# Antibody swaps at the surface of an Abi-like protein

The target is an Abi-like protein from Pedobacter nyackensis, possibly a single domain of it. Its binding site combines helices and loops and carries a mix of charged, polar and nonpolar side chains.

Target sequence: MCFELLTIGEMSHLYRGLKNNSDKKRIADFFELHPTVFTSWLHTLTYVRNICAHHSRLWNRDLAIEPELLIKPKGNWITTRYENNKRVFYFLCVLRYLLNRANPNNTMQTKIENLFLKYPTIPIKFLGIPSDGNGNLLNWKLEKIWQ

The binder is an antibody Fv, which starts as: VH: DVQLQESGPSLVKPSQTLSLTCSVTGDRVASRIWSWIRKFPGNRLEYMGFVYILGETEYNPSLKSRISITRDTSKNQYYLDLNSVTTEDTATYYCANGFLEYWGQGTLVTVSA VL: DIVLTQSPATLSVTPGNSVSLSCRASQSVRKYFHWYQQKSHESPRLLIKYATDSMSGIPSRFSGSGSGTDFTLSINSVETEDFGMYFCQQFDDQPWTFGGGTKLEIK

Co-folded model of the target and the binder:
Amino acid sequence: MCFELLTIGEMSHLYRGLKNNSDKKRIADFFELHPTVFTSWLHTLTYVRNICAHHSRLWNRDLAIEPELLIKPKGNWITTRYENNKRVFYFLCVLRYLLNRANPNNTMQTKIENLFLKYPTIPIKFLGIPSDGNGNLLNWKLEKIWQ
Amino acid sequence: DVQLQESGPSLVKPSQTLSLTCSVTGDRVASRIWSWIRKFPGNRLEYMGFVYILGETEYNPSLKSRISITRDTSKNQYYLDLNSVTTEDTATYYCANGFLEYWGQGTLVTVSA
Amino acid sequence: DIVLTQSPATLSVTPGNSVSLSCRASQSVRKYFHWYQQKSHESPRLLIKYATDSMSGIPSRFSGSGSGTDFTLSINSVETEDFGMYFCQQFDDQPWTFGGGTKLEIK
Repeated sequence: MCFELLTIGEMSHLYRGLKNNSDKKRIADFFELHPTVFTSWLHTLTYVRNICAHHSRLWNRDLAIEPELLIKPKGNWITTRYENNKRVFYFLCVLRYLLNRANPNNTMQTKIENLFLKYPTIPIKFLGIPSDGNGNLLNWKLEKIWQ
Repeated sequence: DVQLQESGPSLVKPSQTLSLTCSVTGDRVASRIWSWIRKFPGNRLEYMGFVYILGETEYNPSLKSRISITRDTSKNQYYLDLNSVTTEDTATYYCANGFLEYWGQGTLVTVSA
Repeated sequence: DIVLTQSPATLSVTPGNSVSLSCRASQSVRKYFHWYQQKSHESPRLLIKYATDSMSGIPSRFSGSGSGTDFTLSINSVETEDFGMYFCQQFDDQPWTFGGGTKLEIK
């Protein structure tokens, strides 16, 4: 996960440095995103990378910036109940969407699961995964983006 | 629910700077992309530009040398400055979110000697 | 700049009849295209996003179709509250641009 974040963070820096809107449009089209949405998501990656670089906690907090929601990606995405864009879980969905285009064989789901097996005292719910009406976590692994 | 309200002077003299404020309630200015649009007499709409969540801006090239969009996240406001105005800048100015799904009420600014 | 040409400039209709409003782009804008309604003394209201997707709360009599360069807004059985200005907008290429508008008025 952190390796994938650093790789996409380097892409974010390069993308923002491009001067030609036509080139920005072509790159965003590869990810099946509008260029303005893609730029907003890259800004979110930069924000999260800075939290990680300062060794700050990501889980169980509201993030200060929110990835753009108003124009959904064209590719496989998440259902509306997972669209709380203030929490880390939503950011993980953003990252998985981007990685699924860049590396369809990415192991991000397995890495997330292994992390919580390694650190069992940290509840996975602190990522901000939504719950049903009885307080049970929804099964996020059923979402198409995670399969 | 998100609400946007434009404020500022209704009359500006030629060669001065037009300065407008958009006050946002129900959402955080720091968290989203925010836009300015204007409507001229005769019903012509012009997209002016926007500011991204980290403060980076994109402007209509026709305005690039004159326009500045800025934010004050502590006041939950964002701003339009348009320098060196002429009577051709007379328009109703709107603030809106980044993809123009919801708009402020608009404020008429007249540029006249 | 991508020019959006709306036709007709004015459309007179008797309530209860159906109409179609046209917007043509000078180059393909794919589906990055919106329809707005603006009534007198009001701000523009987004009706149809992505050329075909109705916004929440928009009456089902409004529908959008088209992609690329040719777009249509259809209003089945026009009601008196539908009269006003209609604008198209593209956001495929910068600068984002609007059409000149179609005025829908009572016949």

Nothing here is measured: the structures are predicted, and each outcome reflects how the prediction model scores the interface.

Binder residues carry H: for the heavy chain or L: for the light chain, numbered sequentially along each chain. Target residues have no prefix, so H34 is a target histidine. Each candidate is built from and compared with the template, the best design so far.

## Around E66 and the target's histidines

Problem 1. H:R28 in CDR-H1 forms a salt bridge with E66 but lies near the like-charged K86. H:E56 in CDR-H2 hydrogen-bonds to H43. What do H:R28→T and H:E56→Q do?

Solution. Predicted binding is essentially unchanged, and the template stays. H:T28 makes no lasting contact, while H:Q56 rests against R16 and H43. Losing the salt bridge may be offset by relief from the repulsion with K86.

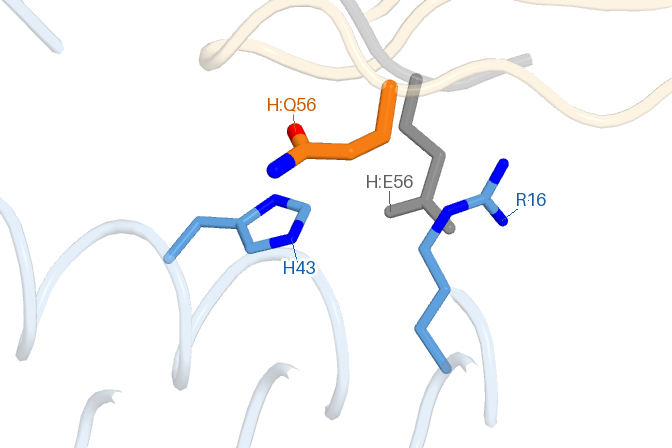
H:E56→Q beside R16 and H43, with the old side chain gray, the new one orange and target residues blue. The close-ups each come from a single predicted structure, whose polar contacts are dashed; the discussion ignores those that don't recur across predictions.

Problem 2. L:Y32 in CDR-L1 lies against H34 and K74. What happens when L:Y32→K joins H:R28→T, which removes a bridge to E66?

Solution. This candidate is predicted to bind far worse and is dropped. The model cannot place it reliably, so its contacts are unknown. Since H:R28→T is tolerated in the first candidate, suspicion falls on the lysine, which replaces an aromatic ring with a positive charge near K74.

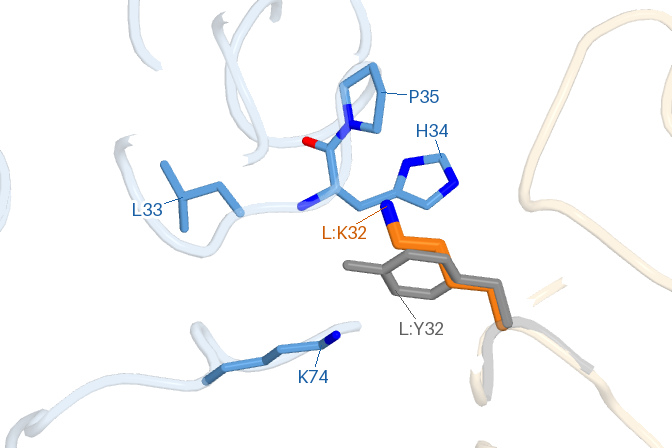
L:Y32→K overlaid on the template's pose, with L33, H34, P35 and K74.

Problem 3. H:F99 in CDR-H3 touches H34, T36, V37, E68 and I71, while L:Y32 meets H34 and K74. How does H:F99→L with L:Y32→F fare?

Solution. The modelled interaction gets weaker, so the template is kept. Again no trustworthy pose emerges. The cost could come from losing the heavy-chain ring, the light-chain hydroxyl or both.

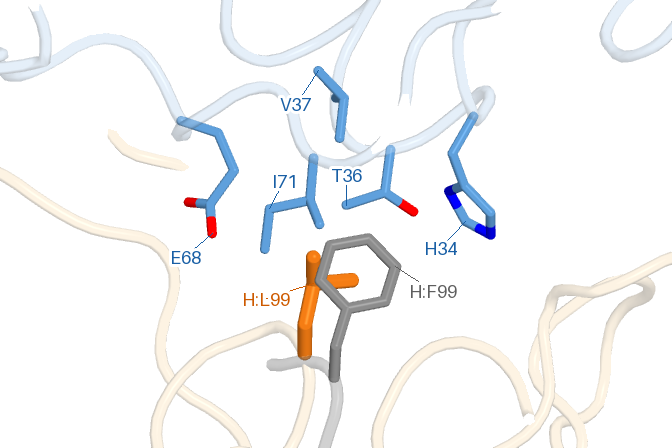
H:F99→L among H34, T36, V37, E68 and I71.

Problem 4. H:L54 in CDR-H2 leans on H43. L:F91 in CDR-L3 touches H34 and I71, and its backbone hydrogen-bonds to H34. What follows from H:L54→I and L:F91→T?

Solution. The candidate is about level by the score and is not adopted. H:I54 still meets H43. L:T91 loses I71 but keeps the H34 contacts and adds a hydrogen bond there. Elsewhere, the light chain gains bonds to K25 and N21, while H:R32 loses its salt bridge to E66. These gains and losses plausibly cancel.

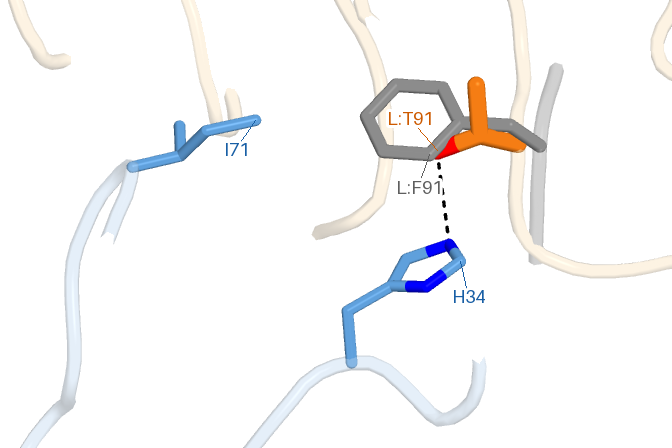
L:F91→T next to H34 and I71.

Problem 5. H:I53 in CDR-H2 sits against H43 and I65, and H:R28 pairs with E66. What is the effect of H:R28→D with H:I53→Y?

Solution. Predicted binding stays about the same, as does the template. H:Y53 keeps both neighbours and hydrogen-bonds to S40 and T44, whereas H:D28 finds no steady partner. The new bonds may only repay the lost salt bridge, or the cost of stripping water from polar groups.

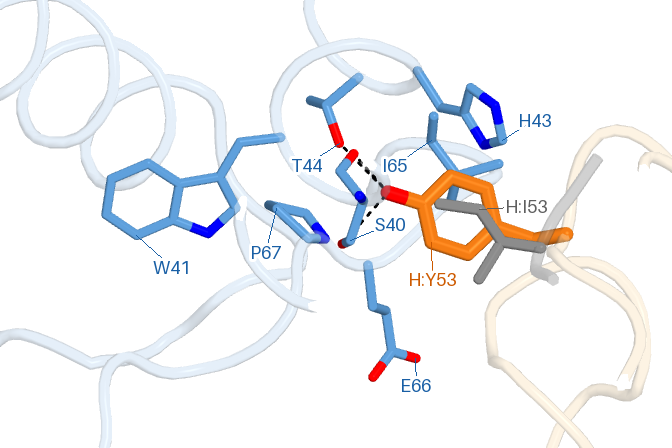
H:I53→Y with nearby S40, H43, T44 and I65.

## Along the loop from I65 to K72

Problem 6. L:Y50 in CDR-L2 rests on I71. What does L:Y50→I do alone?

Solution. The swap is predicted to boost binding, and this candidate becomes the template. L:I50 also touches I71, so the contacts do not explain the gain. A branched aliphatic side chain may simply fit well in this setting.

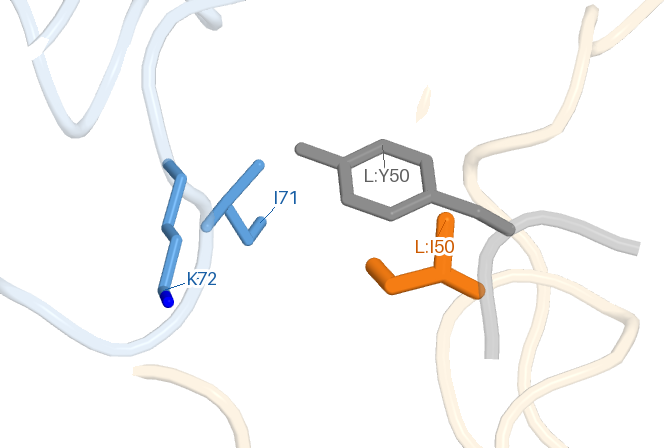
L:Y50→I beside I71 and K72.

Problem 7. H:R32 in CDR-H1 makes a salt bridge with E66, and H:I53 contacts H43 and I65. How do H:R32→K and H:I53→V affect the design?

Solution. Predicted binding is improved, and both swaps enter the template. H:K32 keeps the bridge and also lies against E66, while H:V53 retains H43 and I65. H:I33 now reaches E68, L:Y32 reaches I71 and L:I50 reaches K72, although H:R28 gives up its bridge to E66. Slightly smaller side chains may let the target loop settle closer, but neither swap can be credited alone.

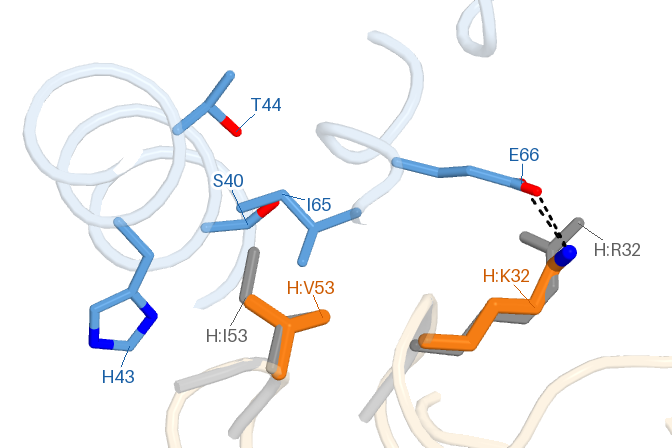
H:I53→V and H:R32→K with S40, H43, T44, I65 and E66.

Problem 8. H:V53 touches H43 and I65, and L:D53 in CDR-L2 forms a salt bridge with K72. What comes of H:V53→G plus L:D53→K?

Solution. The pair is inferior by the score, and the template stands. H:G53 only grazes I65, and L:K53 has no stable contact. Glycine removes nonpolar surface and lysine reverses the charge facing K72, so either could be responsible. New bridges from H:D27 to K86 and H:R28 to E66 apparently fail to compensate.

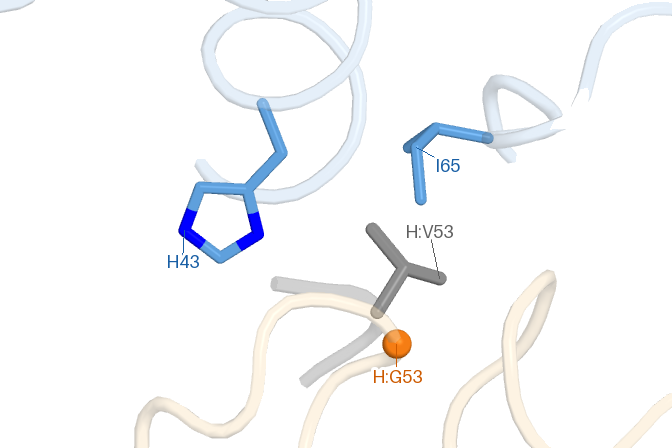
H:V53→G near H43 and I65.

Problem 9. H:F50 in CDR-H2 only brushes T36, while L:I50 contacts I71 and K72. What results from H:F50→L together with the reversal L:I50→Y?

Solution. The modelled interaction gets stronger, and both swaps are carried forward. H:L50 has no persistent target contact, and L:Y50 touches the same residues as the isoleucine, so the contacts offer no clear reason. Because isoleucine is superior to tyrosine by the score in candidate 6, the heavy-chain swap may be helping indirectly. Alternatively, the preference at the light-chain position may have shifted with the template.

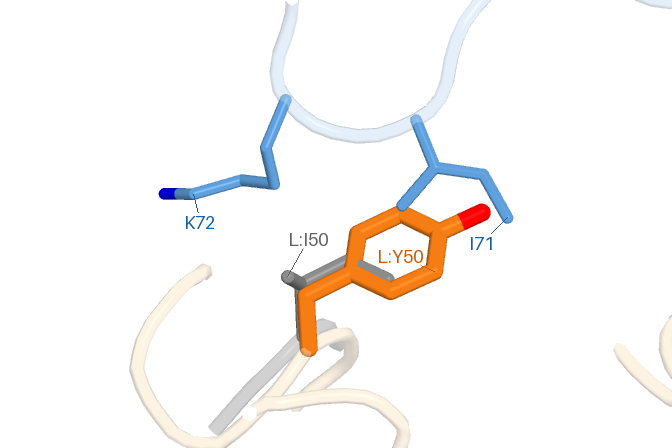
L:I50→Y against I71 and K72.

Problem 10. L:K31 in CDR-L1 sits close to the like-charged K72. What does L:K31→Y change?

Solution. Predicted binding hardly moves, and the template keeps its lysine. L:Y31 lies against K72 with no charge conflict. The original repulsion may be mild, perhaps because water screens it.

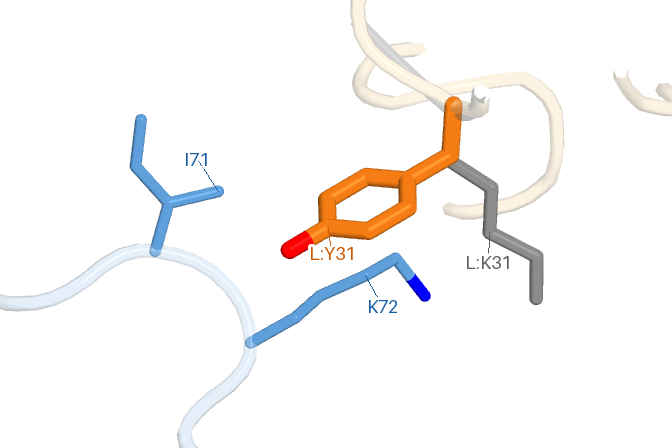
L:K31→Y near I71 and K72.

## The CDR-H3 patch and its neighbours

Problem 11. H:L54 touches H43 and T46, and H:F99 spans H34, T36, V37, E68 and I71. How does H:L54→F with H:F99→L compare?

Solution. The candidate is predicted to bind about equally well, and the template remains. H:F54 keeps the same partners, but H:L99 holds only T36. New hydrogen bonds from L:T52 to K72 and from the backbone of L:D92 to K25 may make up the difference. Leucine is thus tolerable here, which cautions against blaming it alone for candidate 3.

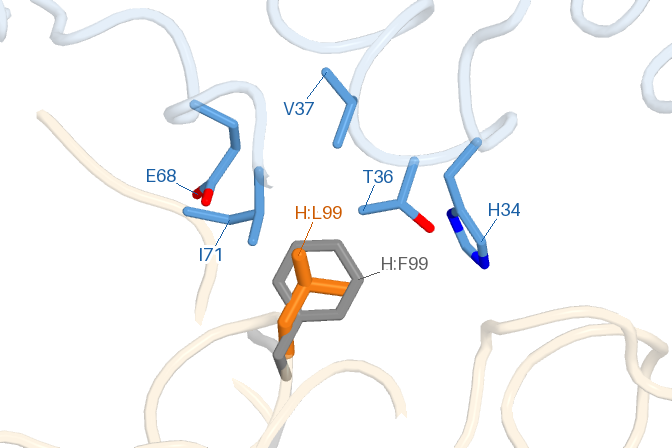
H:F99→L shown with H34, T36, V37, E68 and I71.

Problem 12. H:F99 covers that same patch, and L:F91 meets H34 through packing and a backbone hydrogen bond. What do H:F99→Y and L:F91→S do?

Solution. Predicted binding is reduced, and neither swap is kept. H:Y99 retains T36, E68 and I71 but loses H34 and V37, while L:S91 keeps only the backbone bond. Both positions stop packing against H34, a likely cause. By comparison, the threonine in candidate 4 preserves that packing.

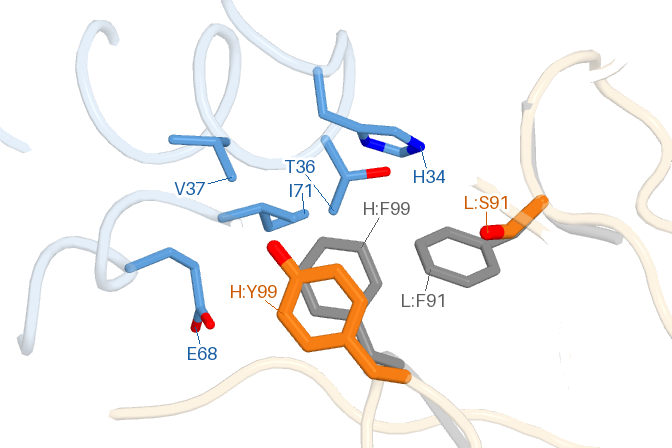
H:F99→Y and L:F91→S around H34, T36, V37, E68 and I71.

Problem 13. H:S31 in CDR-H1 touches E66, and their backbones share a hydrogen bond. H:F99 still links the H34 region to E68 and I71. What happens with H:S31→M and H:F99→R?

Solution. The swaps are predicted to diminish binding sharply and are discarded. H:M31 keeps the backbone bond and spreads over A64, I65 and E66. H:R99 forms a salt bridge with E68 and touches I71, but abandons H34, T36 and V37. A charge is probably a poor substitute for a ring in this partly nonpolar patch, though the methionine may contribute.

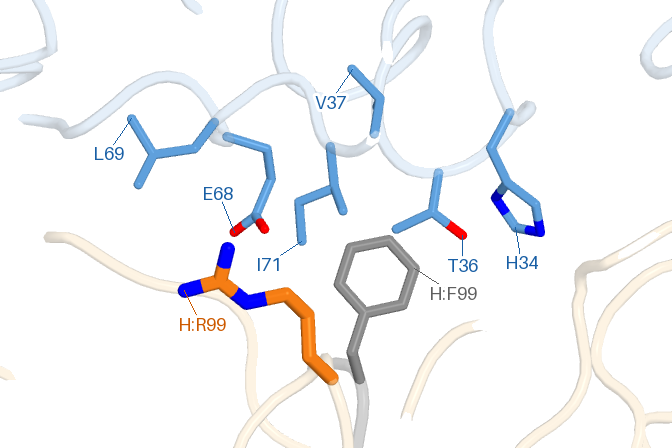
H:F99→R amid H34, T36, V37, E68, L69 and I71.

Problem 14. With H:S31 against E66 and L:Y50 against I71 and K72, what is the effect of H:S31→Y and L:Y50→W?

Solution. This candidate is predicted to bind worse, so the template holds. L:W50 keeps the same neighbours, and H:Y31 adds contact with A64 and I65. As in the methionine candidate, H:R28 loses its hydrogen bond to the A64 backbone. Bulk in place of H:S31 may crowd that spot, but the tryptophan cannot be excluded.

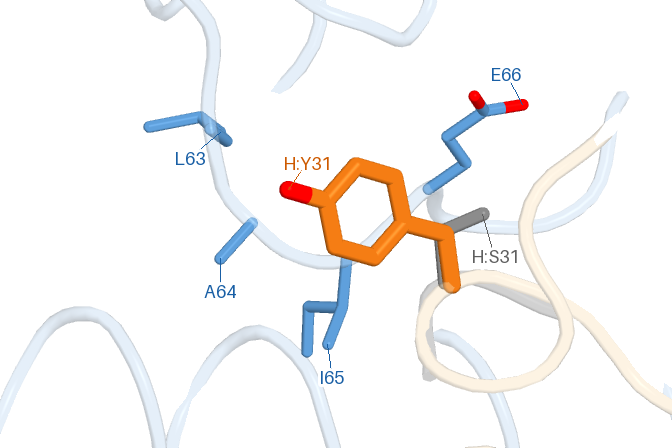
H:S31→Y along L63, A64, I65 and E66.

## The whole interface

The best design is candidate 9, which is predicted to bind far better than the start, with a moderately confident interface. Its net swaps are H:R32→K, H:F50→L and H:I53→V.

Final sequences: VH: DVQLQESGPSLVKPSQTLSLTCSVTGDRVASKIWSWIRKFPGNRLEYMGLVYVLGETEYNPSLKSRISITRDTSKNQYYLDLNSVTTEDTATYYCANGFLEYWGQGTLVTVSA VL: DIVLTQSPATLSVTPGNSVSLSCRASQSVRKYFHWYQQKSHESPRLLIKYATDSMSGIPSRFSGSGSGTDFTLSINSVETEDFGMYFCQQFDDQPWTFGGGTKLEIK

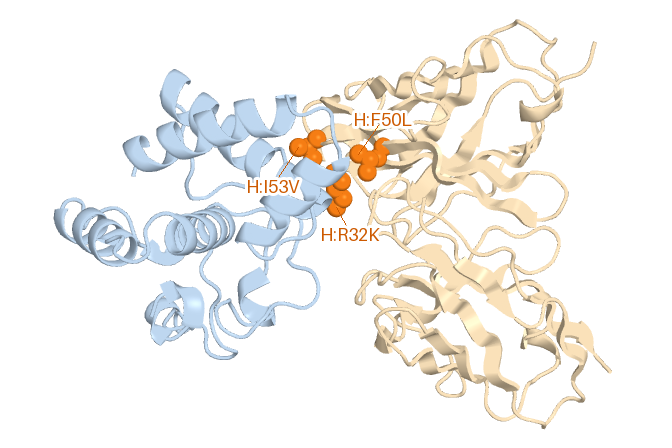
The final complex, with the target pale blue, the binder pale orange and side chains that differ from the start as orange spheres.

The predictions favor uncharged packing around H34 and I71, supplied by the rings of H:F99, L:Y32 and L:F91. Leucine for H:F99 and threonine for L:F91 can be tolerated in some combinations. At L:Y50, either tyrosine or isoleucine serves, depending on the background.

Near H43 and I65, they favor nonpolar side chains such as H:V53 and H:L54, and the best design needs no ring at H:L50. At E66, they favor the small H:S31 beside the positive H:K32. Complementary charges complete the modelled interface: L:D53 with K72, H:E56 with R16, L:R30 with D29 and L:D92 with K25.

The warnings all come from paired swaps. The predictions disfavor a positive charge in place of H:F99, L:Y32 or L:D53, glycine for H:V53, bulk at H:S31, and combinations that strip packing from H34. Overall, they favor preserving a close fit over adding hydrogen bonds or salt bridges at its expense.